Designing a minibinder for ribosomal protein uS11

The target is small ribosomal subunit protein uS11, from unclassified Gammaproteobacteria: MSDVIVHVYASFNNTLITVTDVKGNTLSWATAGGCGFRGSRKSTPFAGQVAAGKAIQKARELYGAESAEVRIYGPGPGRDASVRAVRDVVQITAIFDVTGIPFNGCRAPKQRRV

The starting design is a helical minibinder of 74 residues: SPEEAMLERMREHVERVIERHRRRGRDVRPLVELLEETKGDPERLREVLEMFEEHLAPRDPNVRAFFEDLRAEQ

Predicted complex (target, then binder):
């Protein structure tokens, strides 16, 4: 499959990268811990970069991923580095920052204009 | 140690639930990979399972079904 979704779960304590198809089935994943980072290093920008690269590279190699939509969950320090790592491997078609948006979908995002 | 024995039983429990889902034809590959990645590190297995339940199960029906069975057999 050529089109995938990259989910970047970046909290201050954890980094999890998942790559799914458009239906939500998990194709690949990586954590900072699985890349050899421990303790506070698991939430650094570099740890996010390495985990994201590992996950998307597996998706490209195993499932033929060519393009990705990126969704970012949380304010962790590795979020921008994770996006750059994905960009180096596949074409990014869109980036959505869903930090703080209610998961259940019961209300619209607050408008932020003056 | 008693803690190591409990964590090994947890790993064995996870393996049994994975095998049940595999026999039913469900895609359990993310969970199989988790077992392999955490070989020799049972505390990390528990940590990543918690992340899977929080972040993957809401959107991946196969992962959700796995956790439903895992909890029901406690």
């Amino acid at each position: 499959m050529s089109d995938v979704i990259v989910h970047v779960y970046a909290s201050f304590n954890n980094t999890l990268i998942t790559v799914t198809d458009v239906k939500g089935n998990t194709l690949s994943w990586a954590t900072a811990g699985g890349c050899g980072f421990r303790g506070s290093r698991k939430s650094t920008p570099f740890a996010g970069q390495v985990a994201a690269g590992k996950a998307i590279q597996k998706a490209r190699e195993l499932y033929g991923a060519e393009s990705a939509e990126v969704r970012i969950y949380g304010p962790g320090p590795g979020r921008d580095a994770s996006v750059r790592a994905v960009r180096d491997v596949v074409q990014i078609t869109a980036i959505f920052d869903v930090t703080g948006i209610p998961f259940n979908g019961c209300r619209a995002p607050k408008q932020r204009r003056v | 140690s008693p803690e190591e024995a409990m964590l090994e039983r947890m790993r064995e429990h996870v393996e049994r639930v994975i095998e049940r889902h595999r026999r039913r034809g469900r895609d359990v590959r993310p969970l199989v990979e988790l077992l392999e990645e955490t070989k020799g590190d049972p505390e990390r297995l528990r940590e990543v399972l918690e992340m899977f339940e929080e972040h993957l199960a809401p959107r991946d029906p196969n992962v959700r079904a796995f956790f439903e069975d895992l909890r029901a057999e406690q």

The site centres on target strands carrying Y9, L16, T18, W29, T31 and Y73, bordered by the basic side chains of R38, K42, K54 and K58. The binder covers it with its second and third helices, gathering E33, L34, E37, V48 and F52 around target W29. Binder M51, H55 and L56 extend the packing across the strands, while R29, E47, R59 and D60 add polar contacts.

Every structure and binding outcome here comes from prediction, not measurement. Each mutant is compared with the parent sequence, meaning the best design so far.

Mutant 1. On this prediction, R44E would make binding stronger. In the binder's third helix, R44 only grazes target G33 and G34. E44 packs against G33, hydrogen bonds to target N14 and T31, and forms a salt bridge with target K42. Replacing a positive charge with a negative one beside that lysine probably explains the gain. Binder E47 also picks up a hydrogen bond to target N14, although binder E33 loses its bond to target W29. The edit is kept.

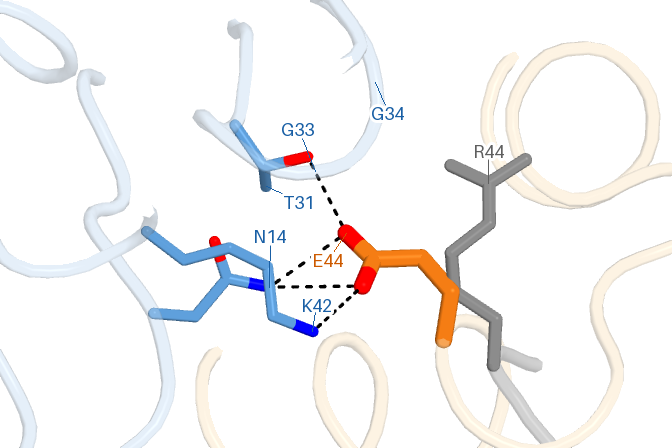
R44E near target N14, T31, G33 and K42, with the old side chain gray, the new one orange and target residues blue. Throughout, dashed lines are the polar contacts of just the one model drawn; a bond that most other predictions lack is treated as absent in the text.

Mutant 2. The D27S variant is predicted to be a weaker binder than the parent sequence. Neither side chain at this binder loop position makes lasting contact with the target, so the contacts do not explain the loss. D27 stays.

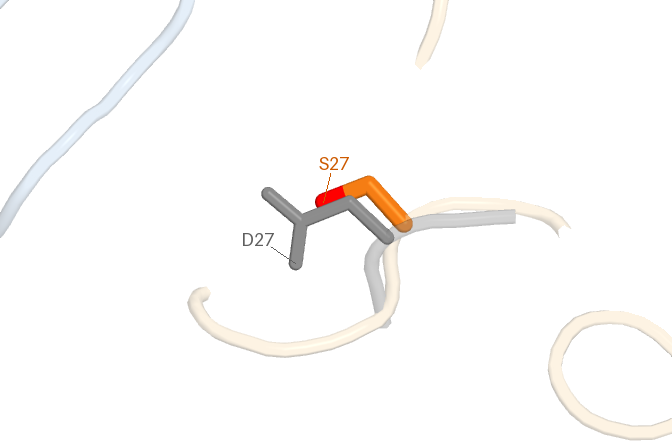
D27S, with no target residue near enough to draw.

Mutant 3. With L45F, the modelled association with the target seems to improve. Neither residue at this third-helix position steadily touches the target, so the larger ring may act by adjusting the binder's own packing. Among the accompanying shifts, binder R29 gains a hydrogen bond to the backbone of target T26, and binder E33 recovers its bond to target W29 but loses its salt bridge with target K58. F45 joins the parent sequence.

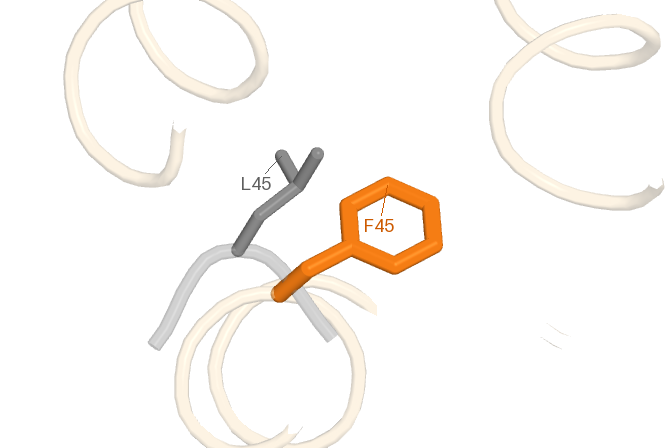
L45F, with no target residue within drawing range.

Mutant 4. Together, E37I, H55W and R59L make for a far worse predicted binder. In the parent sequence, E37 rests against target W29, H55 lies against target Y9, and R59 hydrogen bonds to target Y73. The mutant cannot be placed reliably on the target, so its contacts are unknown and no single edit can be blamed. All three are dropped.

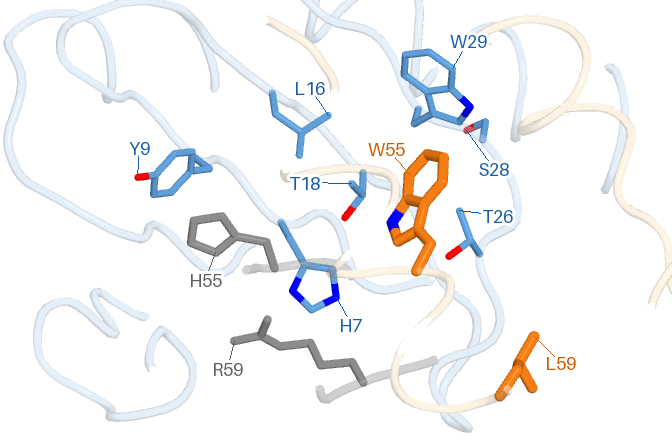
R59L and H55W laid onto the parent sequence's pose, with target residues including H7, Y9, L16 and T18.

Mutant 5. On this prediction, R59M would leave binding about the same. The binder's loop arginine packs against and hydrogen bonds to target Y73, whereas methionine settles against target H7. The new packing may offset what is lost. R59 stays.

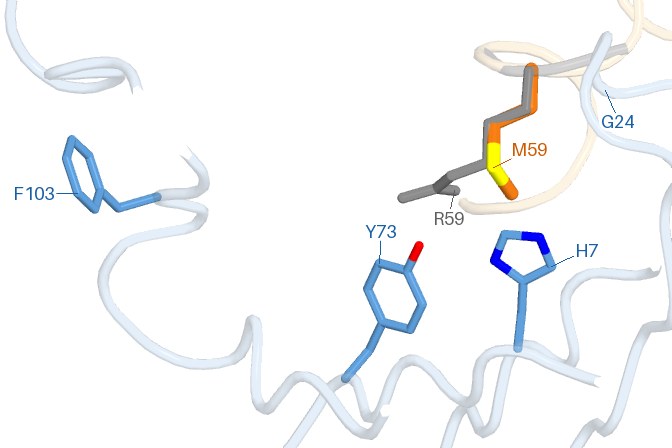
R59M with target H7, G24, Y73 and F103.

Mutant 6. The F52R variant is computed to bind far more weakly than the parent sequence. From the third helix, F52 presses against target L16 and W29, while arginine only brushes these and target T26. A charged, flexible side chain is probably a poor substitute for a ring on this hydrophobic patch. Binder R59 and D60 also lose hydrogen bonds to target Y73 and the T26 backbone, respectively. F52 stays.

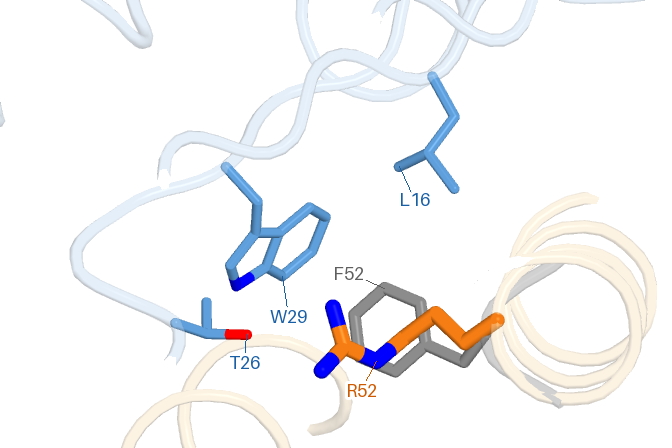
F52R with target L16, T26 and W29.

Mutant 7. With E47I, the predicted association seems to deteriorate. E47, also in the third helix, hydrogen bonds to target N14 and pairs with the charge of target K42. An isoleucine side chain can do neither and scarcely reaches them, which likely accounts for the loss. The edit is dropped.

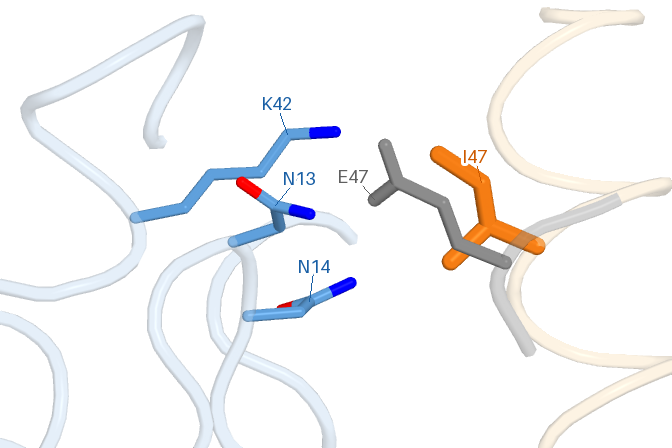
E47I with target N13, N14 and K42.

Mutant 8. Against the target, R29N makes for an essentially unchanged binder in the prediction. In the second helix, R29 hydrogen bonds to target Y63 and the T26 backbone, while the shorter asparagine holds no stable contact. Compensation may come from binder P30 and L34 re-engaging target W29, and binder E33 regaining its salt bridge with target K58. R29 stays.

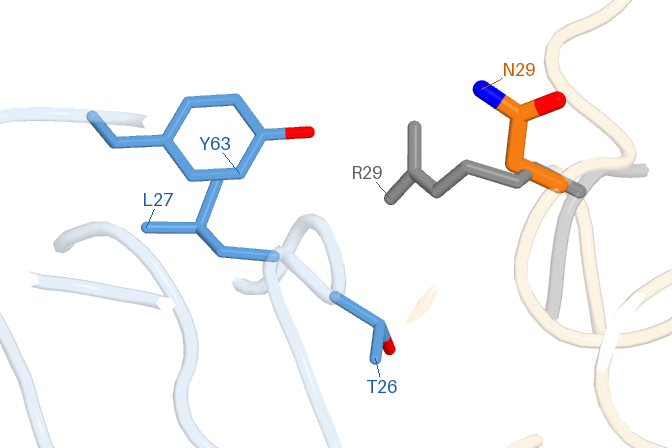
R29N with target T26, L27 and Y63.

Mutant 9. On this prediction, L56N would make binding weaker. In the third helix, L56 packs against target T18. Asparagine keeps that contact and adds a hydrogen bond to it, but the bond may not repay the cost of removing water from a polar amide. L56 stays.

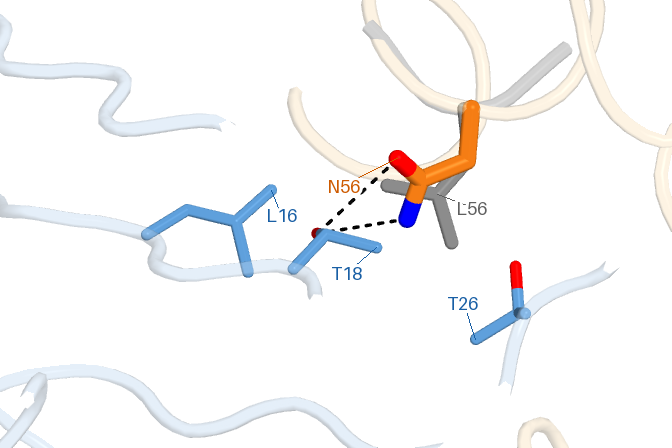
L56N with target L16, T18 and T26.

Mutant 10. The F52H variant is expected to be a weaker binder than the parent sequence. Histidine preserves the packing against target W29 but gives up target L16. The loss is milder than with arginine, suggesting that a smaller, more polar ring does part of phenylalanine's job. The edit is dropped.

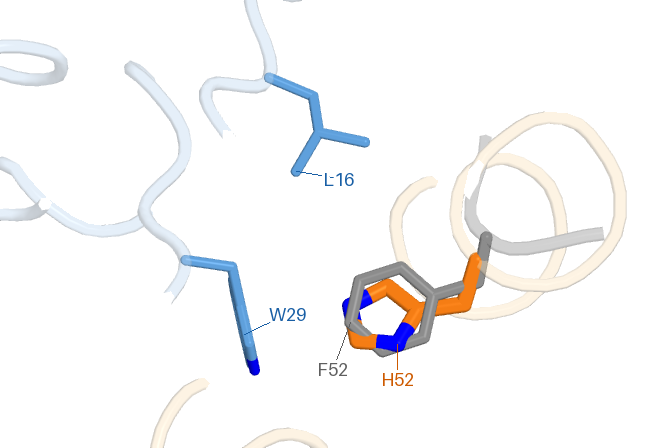
F52H with target L16 and W29.

Mutant 11. With E53K, the computed association seems to hold. Neither side chain at this third-helix position consistently meets the target, which may be why reversing the charge matters so little. E53 stays.

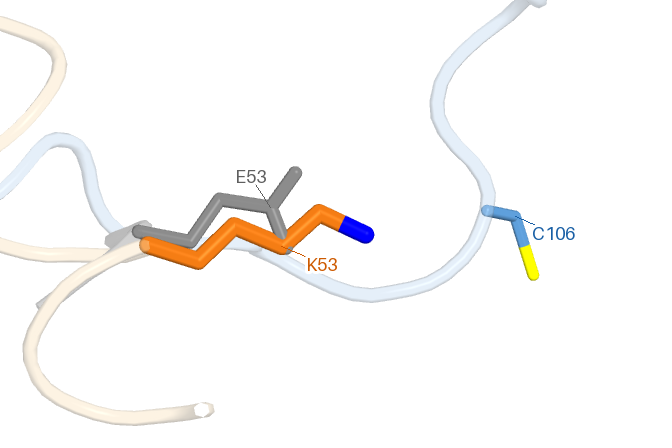
E53K with target C106.

Mutant 12. Against the target, R29F makes for a worse predicted binder. Phenylalanine forfeits the hydrogen bonds to target Y63 and the T26 backbone, and only skims target L27 and Y63. Asparagine loses the same bonds without penalty, so the difference may lie in a poorly accommodated ring or in less compensation, since only binder L34 regains contact with target W29. R29 stays.

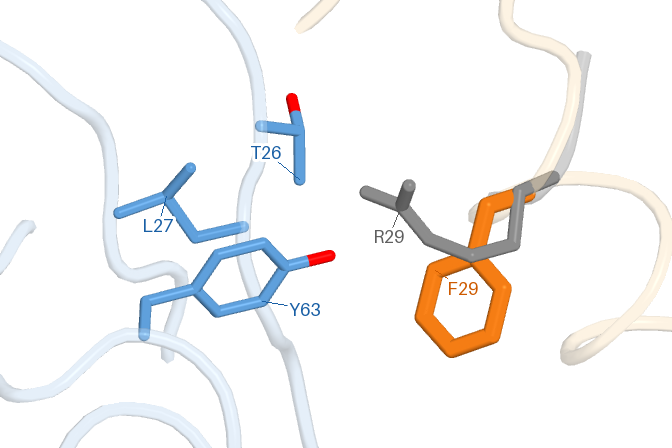
R29F with target T26, L27 and Y63.

Mutant 13. On this prediction, P30V, V48T and P61A together would make binding stronger. In the second helix, V30 packs against target T26 as proline does. In the third, T48 keeps valine's contact with target W29 but not T31, and in the fourth, A61 gives up a faint contact with target N25. Binder E33 regains its salt bridge with target K58, and binder R59 now lies against target H7. Replacing prolines may steady the helices, but no edit is tested alone. All three are kept.

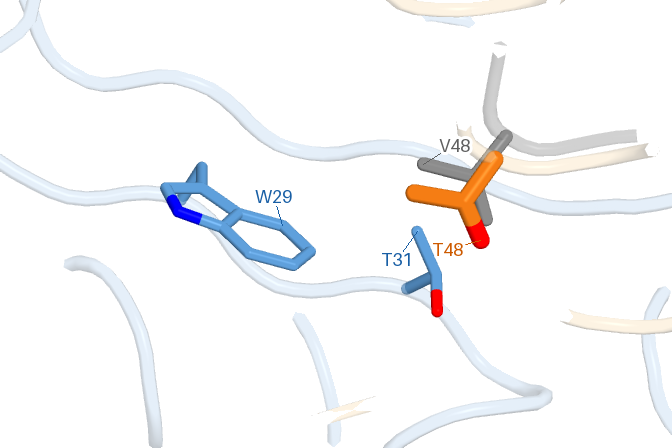
V48T with target W29 and T31.

Mutant 14. The variant carrying E33W, E37Q and R59L is predicted to bind far more weakly than the new parent sequence. Binder W33 packs against target S28, W29 and K58, Q37 against target W29, and L59 against target H7. Gone are the glutamates' salt bridges to target K58 and K54, along with side-chain hydrogen bonds to target W29, Y9 and Y73. Packing apparently cannot replace these polar contacts, though each edit's share is unknown. None is kept.

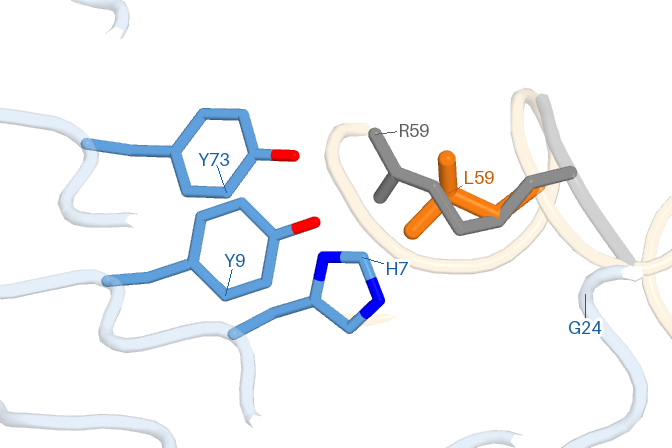
R59L with target H7, Y9, G24 and Y73.

Mutant 15. With R29N, L34A and E47D, the modelled association seems to deteriorate sharply. Binder N29 again loses arginine's hydrogen bonds, while A34 packs against target W29, which L34 only grazes. Binder D47 keeps its charge but loses the bonds to target N14 and K42, and binder E44 lets go of target T31. Given the E47I result, aspartate's shorter reach is a plausible cause, but it is not isolated here. All three are dropped.

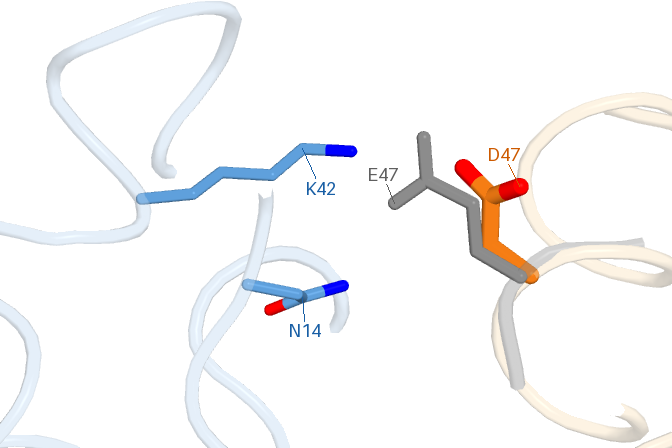
E47D with target N14 and K42.

Mutant 16. D41N makes for a binder of about the same predicted strength. The loop aspartate forms a salt bridge with target R38, whereas asparagine makes no persistent contact, suggesting that this bridge contributes little. D41 stays.

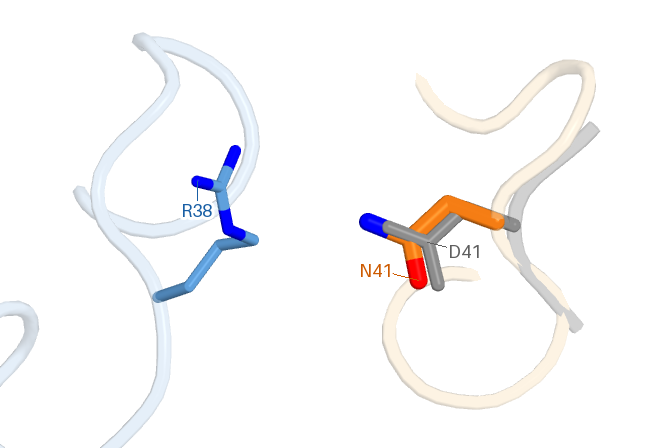
D41N with target R38.

Mutant 17. On this prediction, L34M, E37Q and L56Y would make binding much weaker. Binder M34 gains packing against target W29, and Q37 keeps its own but loses the salt bridge to target K54. Binder Y56 retains leucine's contacts with target T18 and T26 and adds a hydrogen bond to T26. Meanwhile binder R29 loses its bond to the target L27 backbone, and binder T48 leaves target W29. Crowding or the lost charge could be responsible, but the edits cannot be separated. None is kept.

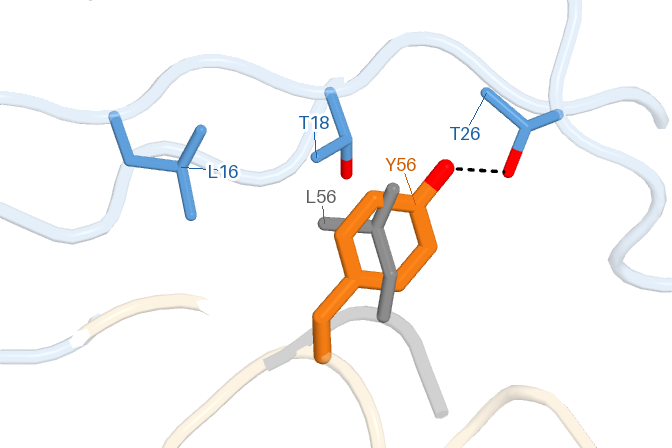
L56Y with target L16, T18 and T26.

The best design overall is mutant 13, carrying P30V, R44E, L45F, V48T and P61A. It is predicted to bind far better than the starting design, with a confidently modelled interface.

Its sequence is: SPEEAMLERMREHVERVIERHRRRGRDVRVLVELLEETKGDPEEFRETLEMFEEHLAPRDANVRAFFEDLRAEQ

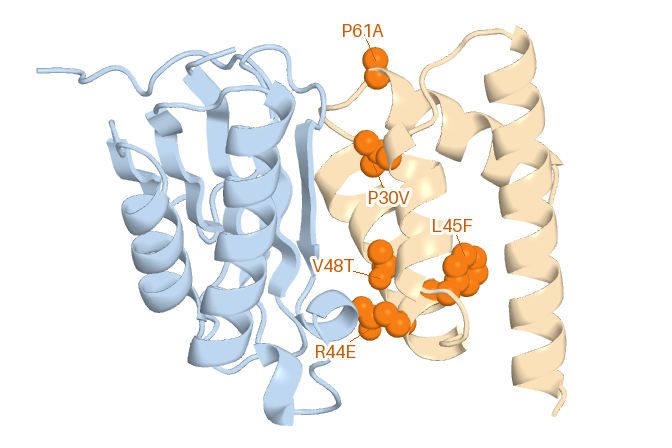
The final complex, with the target pale blue, the binder pale orange and side chains that differ from the start as orange spheres.

For this target, the predictions favor a hydrophobic centre flanked by acidic side chains. At the centre, they prefer phenylalanine at binder position 52, against target W29, and leucine at 56, against target T18. Binder M51 and H55 extend that packing, though neither is tested alone. Facing target K42, they favor glutamate at binder positions 44 and 47. Binder E33 and E37 combine packing against target W29 with salt bridges to nearby lysines, and look worth preserving on the evidence of combined edits. Binder F45 is favored despite lacking steady target contact, as are V30, T48 and A61 as a group.

The predictions disfavor polar replacements at binder positions 52 and 56, arginine at 44, isoleucine at 47, phenylalanine at 29 and serine at 27. They tolerate R29N, D41N, E53K and R59M individually, so some polar contacts appear dispensable. Above all, they favor keeping the central packing and the glutamates that reach target K42.